The target was the non-heme iron oxygenase ferredoxin subunit, or possibly one domain of it.

Target sequence: MAIAEHTIQFLCPTSEVTPDCPKRVELADHPPLAIFNLNGEFHVTDDTCTHGEASLCDGEIVGDVVECPFHQGAFDIRTGEAVGAPCVVNLKTYPVVIENGIVGIRLGQ

Starting nanobody, numbered sequentially along the chain: QVQLVESGGGLVQTGDSLRLSCAASGRTLSDYTMGWFRQAPGKERELVAAISSSGGFTYYADFAKGRFTISRDNAKNMLYLRMSSLKPEDTAVYYCAAKRGGRGRFQRGEGLYWGQGTQVTVSS

Predicted starting complex, target first:
């Protein structure tokens, strides 16, 4: 039997993340995270582009796709799927929990 | 300071095709995410389609998928919307919109420059 996931890392208030202003969050001992607001739905990914060291919070967003600032890679924000050629490495996404107006993620398995 | 002027609207019949154009001046479009919105009487302005500053990525609203094609020609400073299989519910004023490229999501809200709109009327 797998132990249920029970660790929630809180990141920031929902009010700090607008569709026009994704938020980069730094954690101890973890690569930076990016929080996106897609019409009131919050999504969290790694912030570092898998094709370079660009921050995805600085990316151009068209629909549900964020485009890496320095490379022609792009990712679906909801799934992490790499959708821009020659991009083949998916972006890690994290399950989101909203509690009392705070964006959190489930860490672990 | 980008200025946007739409053209190509008009009266057409159900099933027709129409191409809208948006000419930009004051700034080059290569620095802008671009898109088309539409507004029917009594309704809110809604996103139809968007295209990234490079032209590499596009978005279409569900009602537009398979019928409308957004494209851009940065050398000519033009944005286009080809509409096919038009229906009476596509009747609206269509607006060209631009957002300075880089960070953020292209959507209705602050930060958009707008054209004056062009009327599309689709008769049954």
């Amino acid at each position: 039997m797998a132990i249920a996931e029970h660790t929630i890392q809180f990141l920031c208030p929902t009010s700090e993340v607008t569709p026009d202003c994704p938020k980069r969050v730094e954690l101890a001992d973890h690569p930076p995270l990016a929080i996106f607001n897609l019409n009131g739905e919050f999504h969290v990914t790694d912030d570092t582009c898998t094709h370079g060291e660009a921050s995805l919070c600085d990316g151009e967003i068209v629909g549900d796709v964020v485009e890496c600032p320095f490379h022609q890679g792009a990712f679906d924000i909801r799934t992490g799927e790499a959708v821009g050629a020659p991009c083949v490495v998916n972006l890690k996404t994290y399950p989101v929990v909203i509690e009392n107006g705070i964006v959190g993620i489930r860490l672990g398995q | 300071q980008v200025q946007l002027v739409e053209s190509g609207g008009g009266l057409v019949q159900t099933g027709d095709s129409l191409r809208l154009s948006c000419a930009a001046s004051g700034r080059t479009l290569s620095d802008y995410t671009m898109g088309w919105f539409r507004q029917a009487p009594g309704k809110e302005r809604e996103l139809v389609a968007a295209i990234s500053s490079s032209g590499g990525f596009t978005y279409y609203a569900d009602f537009a998928k398979g019928r409308f094609t957004i494209s851009r020609d940065n050398a000519k400073n033009m944005l286009y919307l080809r509409m096919s299989s038009l229906k009476p519910e596509d009747t609206a004023v269509y607006y060209c919109a631009a957002k300075r490229g880089g960070r953020g999501r292209f959507q209705r809200g602050e930060g958009l420059y707008w054209g004056q709109g062009t009327q599309v009327t689709v008769s049954s």

However plausible they seem, the structures and binding effects described here were computed, not measured.

The first design changed F to Y at position 57 in CDR2 and R to L at position 103 in CDR3. In the starting nanobody, the initial reference, F57 lay against target E67, A74, V83 and G84. R103 rested on target C21 and D58 and hydrogen-bonded to the backbone of P22 and C57. The design was predicted to bind much worse, with no reliable placement on the target. Leucine cannot make arginine's side-chain hydrogen bonds, a possible cause, though neither substitution was tested alone.

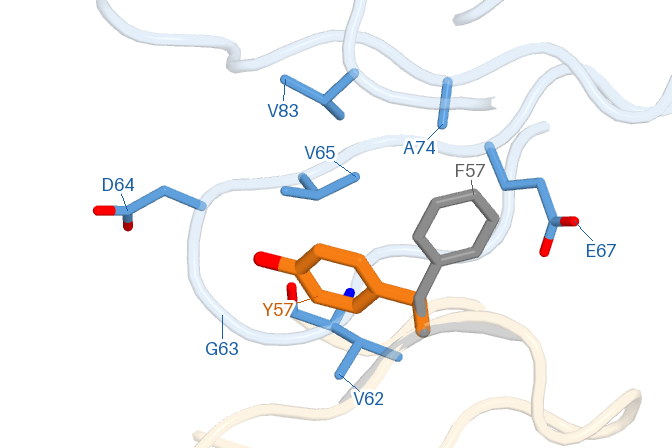
F to Y at position 57 near target E67, A74 and V83, overlaid on the reference pose, with the old side chain gray, the new one orange and target residues blue. In every panel, a dashed line is a polar contact in that particular model; the discussion ignores those that don't recur across predictions.

Next came S to G at position 53 and Q to R at position 107. S53 in CDR2 hydrogen-bonded to target E60 through both backbone and side chain, while Q107 in CDR3 leaned on target P19. Predicted binding was far worse, and the pose was uncertain. Glycine removes the hydroxyl that held E60 and may also have loosened the loop.

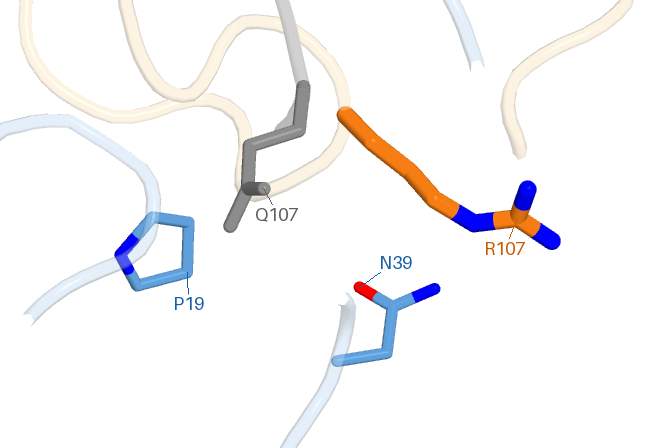
Q to R at position 107 beside target P19 and N39, overlaid on the reference pose.

Another design combined S to H at position 53, G to E at position 104 and R to P at position 105. S53 bonded to target E60, and G104 paired its backbone with target G59 and I61. R105 lay along target P19, L38 and I61, hydrogen-bonded to N39 and the backbone of P19 and G63, and formed a salt bridge with D64. This design was predicted to bind far worse and had no dependable pose. Proline lacks both arginine's charge and a backbone NH, and glutamate brought negative charge to an acidic surface, so either could have disrupted CDR3.

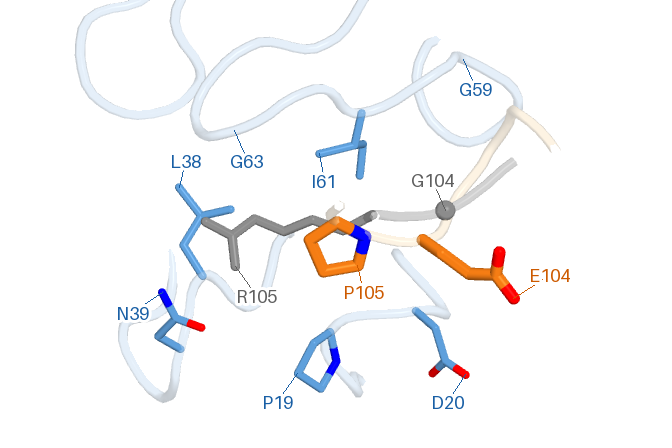
R to P at position 105 and G to E at position 104, with target P19, L38, G59 and I61.

A to V at position 50 was paired with F to W at position 106. A50 in CDR2 only grazed target V62, and F106 in CDR3 made a backbone hydrogen bond with target I61. Binding was predicted to be much worse, with no trustworthy complex. The old contacts do little to explain this, although the larger side chains may have displaced the loops.

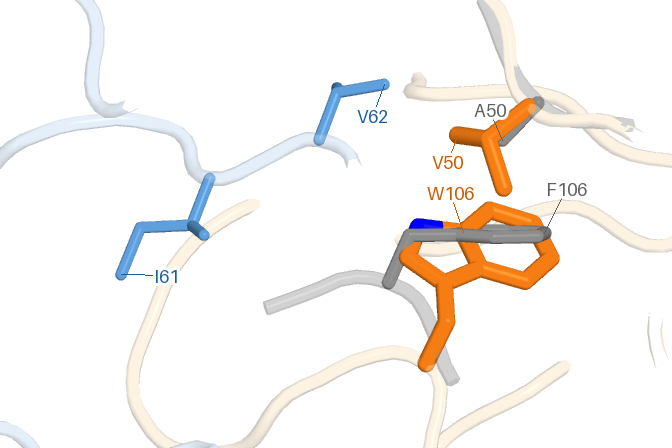
F to W at position 106 and A to V at position 50 near target I61 and V62, overlaid on the reference pose.

The following design carried T to V at position 58 and R to L at position 105. T58 in CDR2 brushed target V62, whereas R105 reached across target P19, L38 and I61 to N39, G63 and D64. The prediction was for far worse binding, without a clear pose. Leucine keeps some hydrophobic bulk but has no polar tip, which suggested that packing alone might not suffice at position 105.

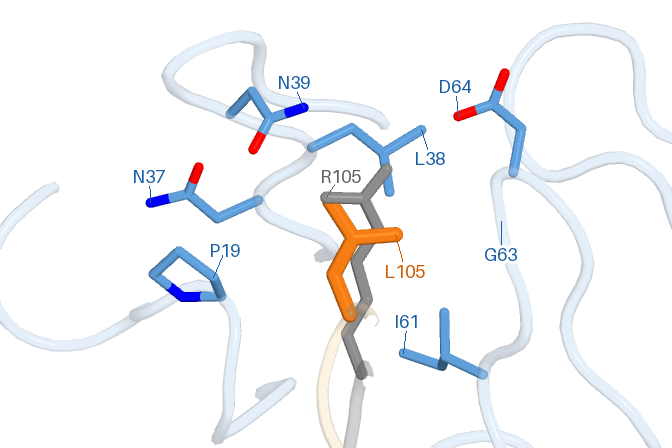
R to L at position 105 among target P19, L38, N39 and D64.

S to K at position 52 came with R to M at position 103. S52 in CDR2 sat at the fringe of target E60, V62 and E67, and R103 engaged target C21, P22, C57 and D58. The pair was predicted to bind much worse, and its position on the target was unresolved. Methionine mimics arginine's flexible stem without its hydrogen-bonding end, while lysine may have been too long for serine's space.

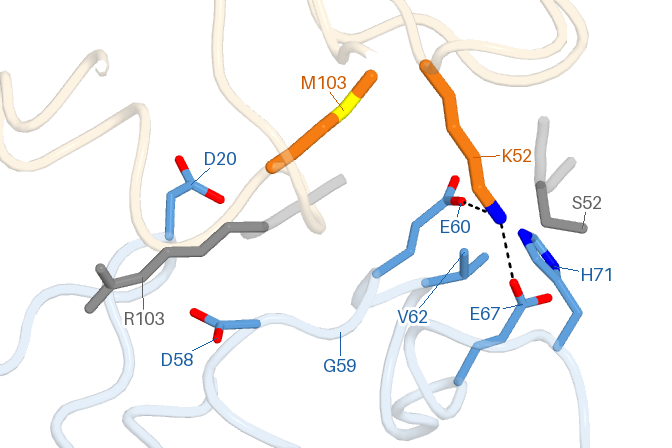
R to M at position 103 and S to K at position 52, with target D58, E60, V62 and E67.

Neighboring CDR2 residues were then changed, G to R at position 56 and F to Y at position 57. G56 had no lasting target contact, and F57 covered target E67, A74, V83 and G84. This design was predicted to bind better and became the reference. R56 rested on target Q72 and hydrogen-bonded to the backbone of Q72 and A85. Y57 lay against target V65, E67, Q72, A74 and G84 and also bonded to the Q72 backbone. Binder T33 gained packing on target E60, and binder S54 a hydrogen bond to target E67. The likely benefit was supplying donors to exposed target backbone while keeping an aromatic ring, though the credit could not be divided. Y57 was evidently tolerable here, which pointed toward L103 as the first design's problem.

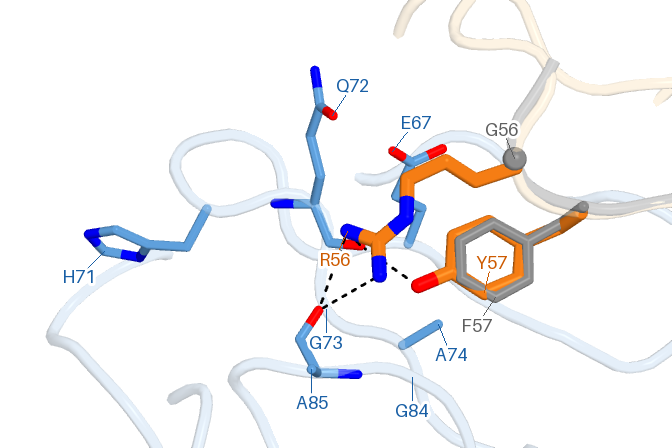
F to Y at position 57 and G to R at position 56, with target E67, Q72, A74 and A85.

On this reference, A to L at position 50 joined R to N at position 103. A50 skimmed target V62. R103 now lay on target C21, P22 and D58 and hydrogen-bonded to the backbone of P22 and D58. Much worse binding was predicted. L50 made only glancing contact with target V62 and G63, and N103 kept just the backbone bond to D58. Binder G104 lost its pairing with target G59 and I61, and binder T33 its packing on E60. Asparagine was probably too short to replace arginine, and the disturbance seemed to spread along CDR3.

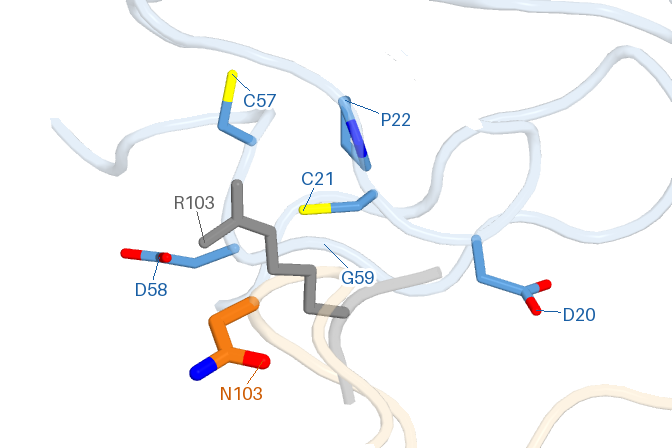
R to N at position 103 near target C21, P22 and D58.

The next design had A to L at position 50, S to H at position 53 and R to I at position 103. A50 was marginally in contact with target V62, S53 bonded to E60, and R103 spanned C21, P22 and D58. It was predicted to bind far worse, and no convincing pose emerged. Histidine may not have fitted serine's place, and isoleucine offered no polar group for the P22 backbone.

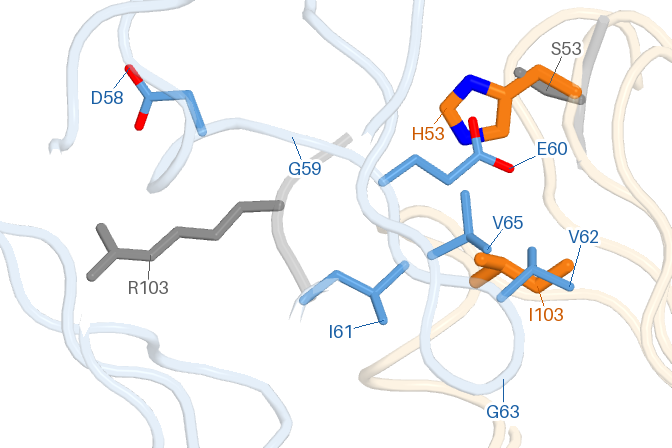
R to I at position 103 and S to H at position 53 near target D58, G59 and E60, overlaid on the reference pose.

S to I at position 53, G to Q at position 102 and R to N at position 103 were tried together. S53 held target E60, G102 in CDR3 passed lightly over target D58, G59 and E60, and R103 contacted C21, P22 and D58. Predicted binding was much worse, with the placement in doubt. Losing both the serine hydroxyl and arginine's reach probably weakened the hold of both loops.

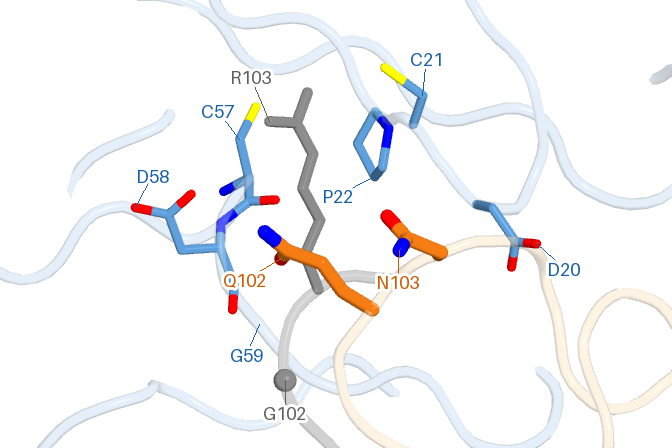
R to N at position 103 and G to Q at position 102 near target C21, P22 and D58, overlaid on the reference pose.

A further design made R to Y at position 56 and G to S at position 102. R56 lay on target Q72 and bonded to the backbone of Q72 and A85, while G102 hardly touched target D58, G59 and E60. It was predicted to bind far worse and lacked a reliable pose. Tyrosine may have been unable to reproduce arginine's bonds, or CDR3 may have needed glycine's freedom to turn.

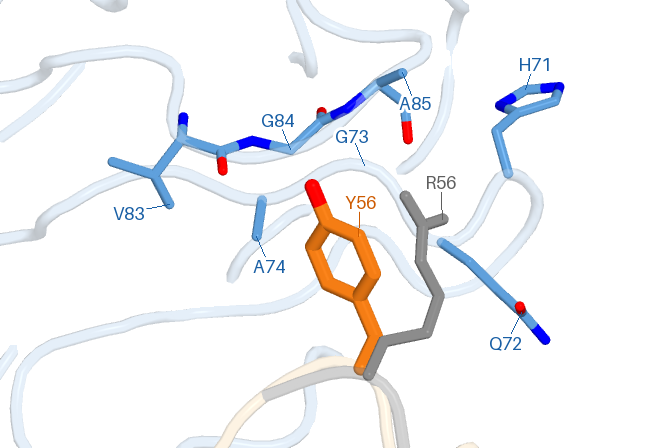
R to Y at position 56 near target Q72, G84 and A85, overlaid on the reference pose.

Then came R to N at position 56, K to N at position 99 and R to W at position 105. R56 bonded to target Q72 and A85, K99 in CDR3 formed a salt bridge with target D20, and R105 had its network around target P19, N39 and D64. The design was predicted to bind much worse, with no settled pose. Each substitution removed a positive charge, which was probably costly against this acidic surface.

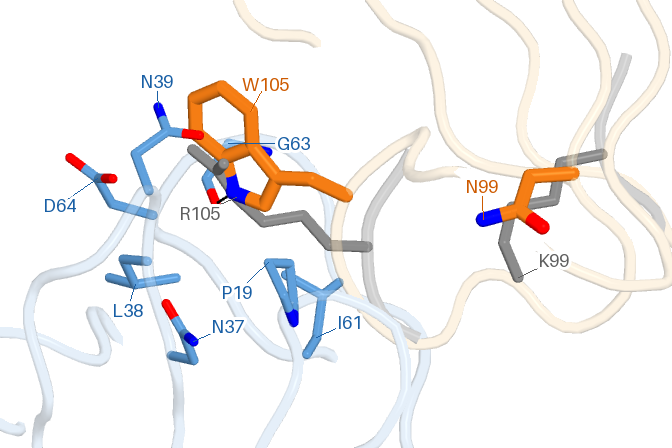
R to W at position 105 and K to N at position 99, with target P19, L38, N39 and D64.

S to K at position 52 was combined with S to N at position 53. S52 lay loosely beside target E60, V62 and E67, and S53 hydrogen-bonded to E60. The prediction was far worse binding. K52 did form salt bridges with target E60 and E67, as did binder K99 with E60 and R103 with D58. However, N53 left E60 and only grazed target H71, while binder S54 and R56 lost their bonds to E67 and the Q72 backbone. The added charge pairs apparently could not make up for a displaced CDR2.

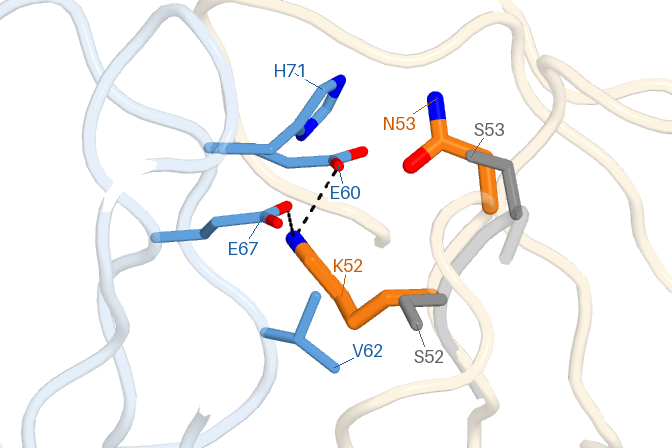
S to K at position 52 and S to N at position 53 near target E60, E67 and H71, with the reference overlaid on the new pose.

Another design carried S to G at position 53 and R to K at position 105. S53 bonded to target E60, and R105 to target P19, N39, G63 and D64. Binding was predicted to be much worse, and the complex was poorly defined. Lysine preserves charge but lacks arginine's broad hydrogen-bonding group, although the missing serine could equally have been responsible.

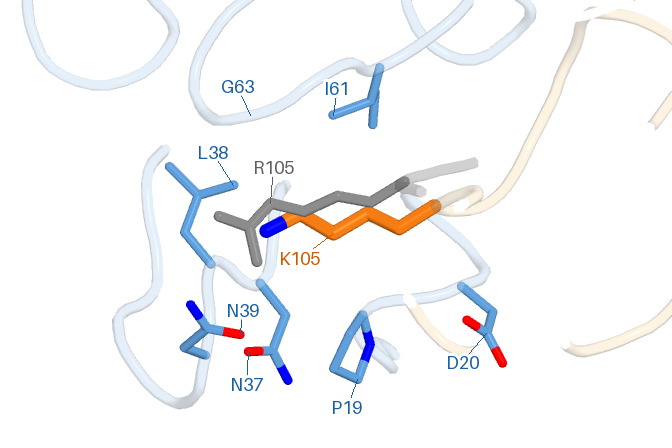
R to K at position 105 among target P19, L38, N39 and G63.

In CDR2, I to D at position 51 accompanied S to V at position 52. Both old residues lightly touched target V62, and S52 also skirted E60 and E67. This design was predicted to bind worse. D51 had no persistent target contact, and V52 remained peripheral. Binder S54 and R56 gained packing on target H71, and Y57 on V83, but S53 lost its bonds to E60. Position 51 usually faces a nanobody's core, so a charge there may have shifted the loop.

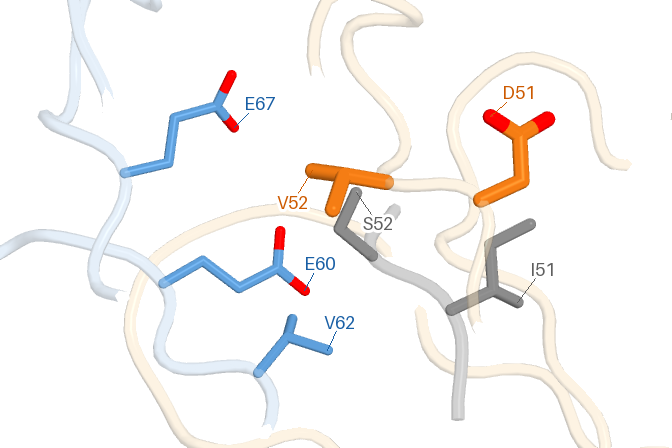
S to V at position 52 and I to D at position 51 near target E60, V62 and E67.

The next set was S to V at position 52, R to Y at position 103 and G to Y at position 104. S52 bordered target E60, V62 and E67, R103 lay on target C21, P22 and D58, and G104 paired with the backbone of G59 and I61. Far worse binding was predicted, with no credible pose. A ring in place of glycine probably obstructed the close approach that backbone pairing requires.

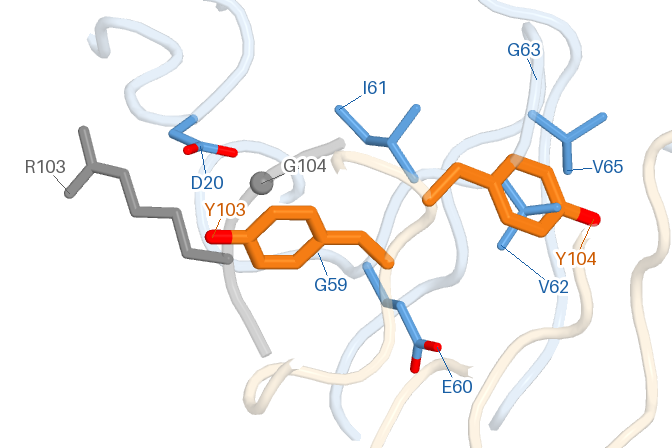
R to Y at position 103 and G to Y at position 104 near target G59, E60 and I61, overlaid on the reference pose.

Y to R at position 57, K to R at position 99 and R to Y at position 105 made up the following design. Y57 covered the target patch around V65, Q72 and A74, K99 paired with target D20, and R105 linked target P19, N39, G63 and D64. It was predicted to bind much worse. R57 formed a salt bridge with target E67 but covered less surface, and binder S54 and R56 lost their hydrogen bonds. R99 kept the D20 salt bridge. Y105 retained contact with target P19 and L38 but none of arginine's side-chain bonds. The losses around positions 57 and 105 seemed the likelier causes.

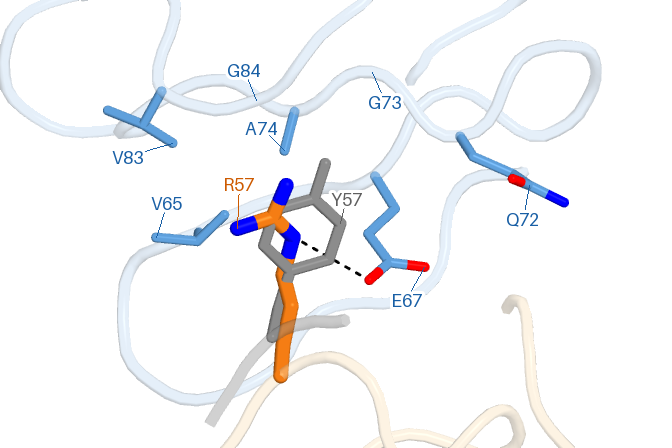
Y to R at position 57 near target V65, E67, Q72 and A74.

Another design brought T to S at position 28 and T to K at position 33, both in CDR1, with S to R at position 54 in CDR2. T28 had no regular target contact, T33 touched and hydrogen-bonded to target E60, and S54 hydrogen-bonded to target E67. Predicted binding was better, and this became the reference. S28 stayed clear of the target, K33 lay against E60 without the hydrogen bond, and R54 formed a salt bridge with E67 while resting on Q72. Binder R56 gained contact with target G84, the G102 backbone bonded to target E60, and R103 traded its backbone bond with D58 for a salt bridge. Positive charge near the glutamates plausibly helped, though no substitution was isolated.

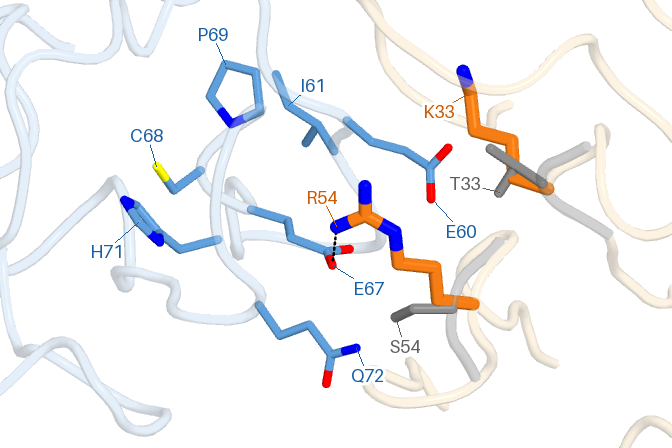
S to R at position 54 and T to K at position 33, with target E60, E67 and Q72.

R to Q at position 105 was then paired with F to R at position 106. R105 held its network from target P19 to D64, and the F106 backbone bonded to target I61. The design was predicted to bind far worse. Q105 made no sustained target contact, and R106 lay on target C21 instead. Binder K33 gained a bond to the I61 backbone, but G102 lost its bond to E60 and R103 its packing on C21 and P22. CDR3 appeared to have rearranged, so an arginine one position along did not replace R105.

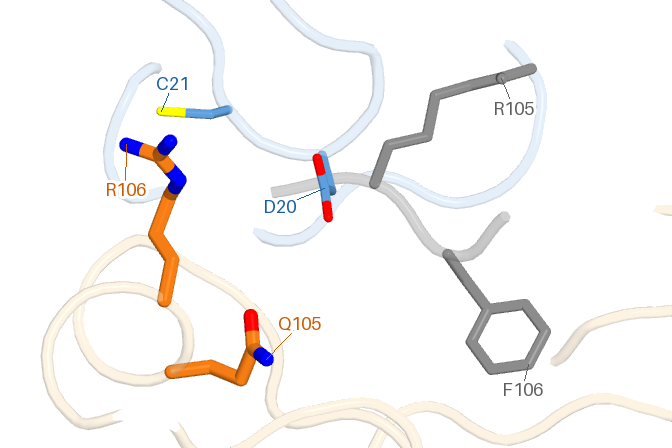
R to Q at position 105 and F to R at position 106 near target D20 and C21, with the reference overlaid on the new pose.

The best design overall carried S28, K33, R54, R56 and Y57. It was predicted to bind far better than the starting nanobody, with a confidently modelled interface.

Final sequence: QVQLVESGGGLVQTGDSLRLSCAASGRSLSDYKMGWFRQAPGKERELVAAISSRGRYTYYADFAKGRFTISRDNAKNMLYLRMSSLKPEDTAVYYCAAKRGGRGRFQRGEGLYWGQGTQVTVSS

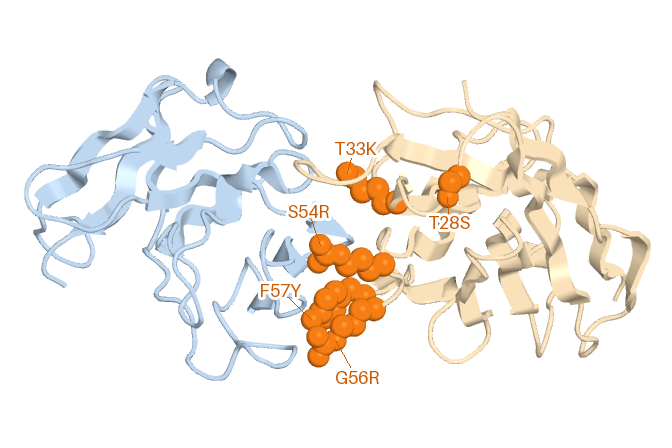
The whole final complex, with the target pale blue, the binder pale orange and side chains that differ from the start shown as orange spheres.

For this target, the predictions favored a binder that combined well-placed positive charges with close backbone pairing. In CDR3, that meant K99 at target D20, R103 across target C21, P22 and D58, and R105 reaching past target P19 and L38 to N39 and D64. Glycine at 102 and 104 let the loop lie close to target G59, E60 and I61, with binder F106 continuing the pairing and Q107 resting on target P19. In CDR2, the favored features were a small hydroxyl at 53 for target E60, arginines at 54 and 56 for target E67 and the Q72 and A85 backbone, and aromatic rings at 57 and 59 over target A74 and V62 respectively. K33 in CDR1 sat against target E60.

The predictions argued against replacing binder S53, R103, G104 or R105, enlarging positions 50, 52 or 102, or putting a charge at 51, although every such substitution came with others. Extra positive charge was not enough in itself, since designs with new salt bridges were still predicted to bind worse when the surrounding hydrogen bonds and packing were lost.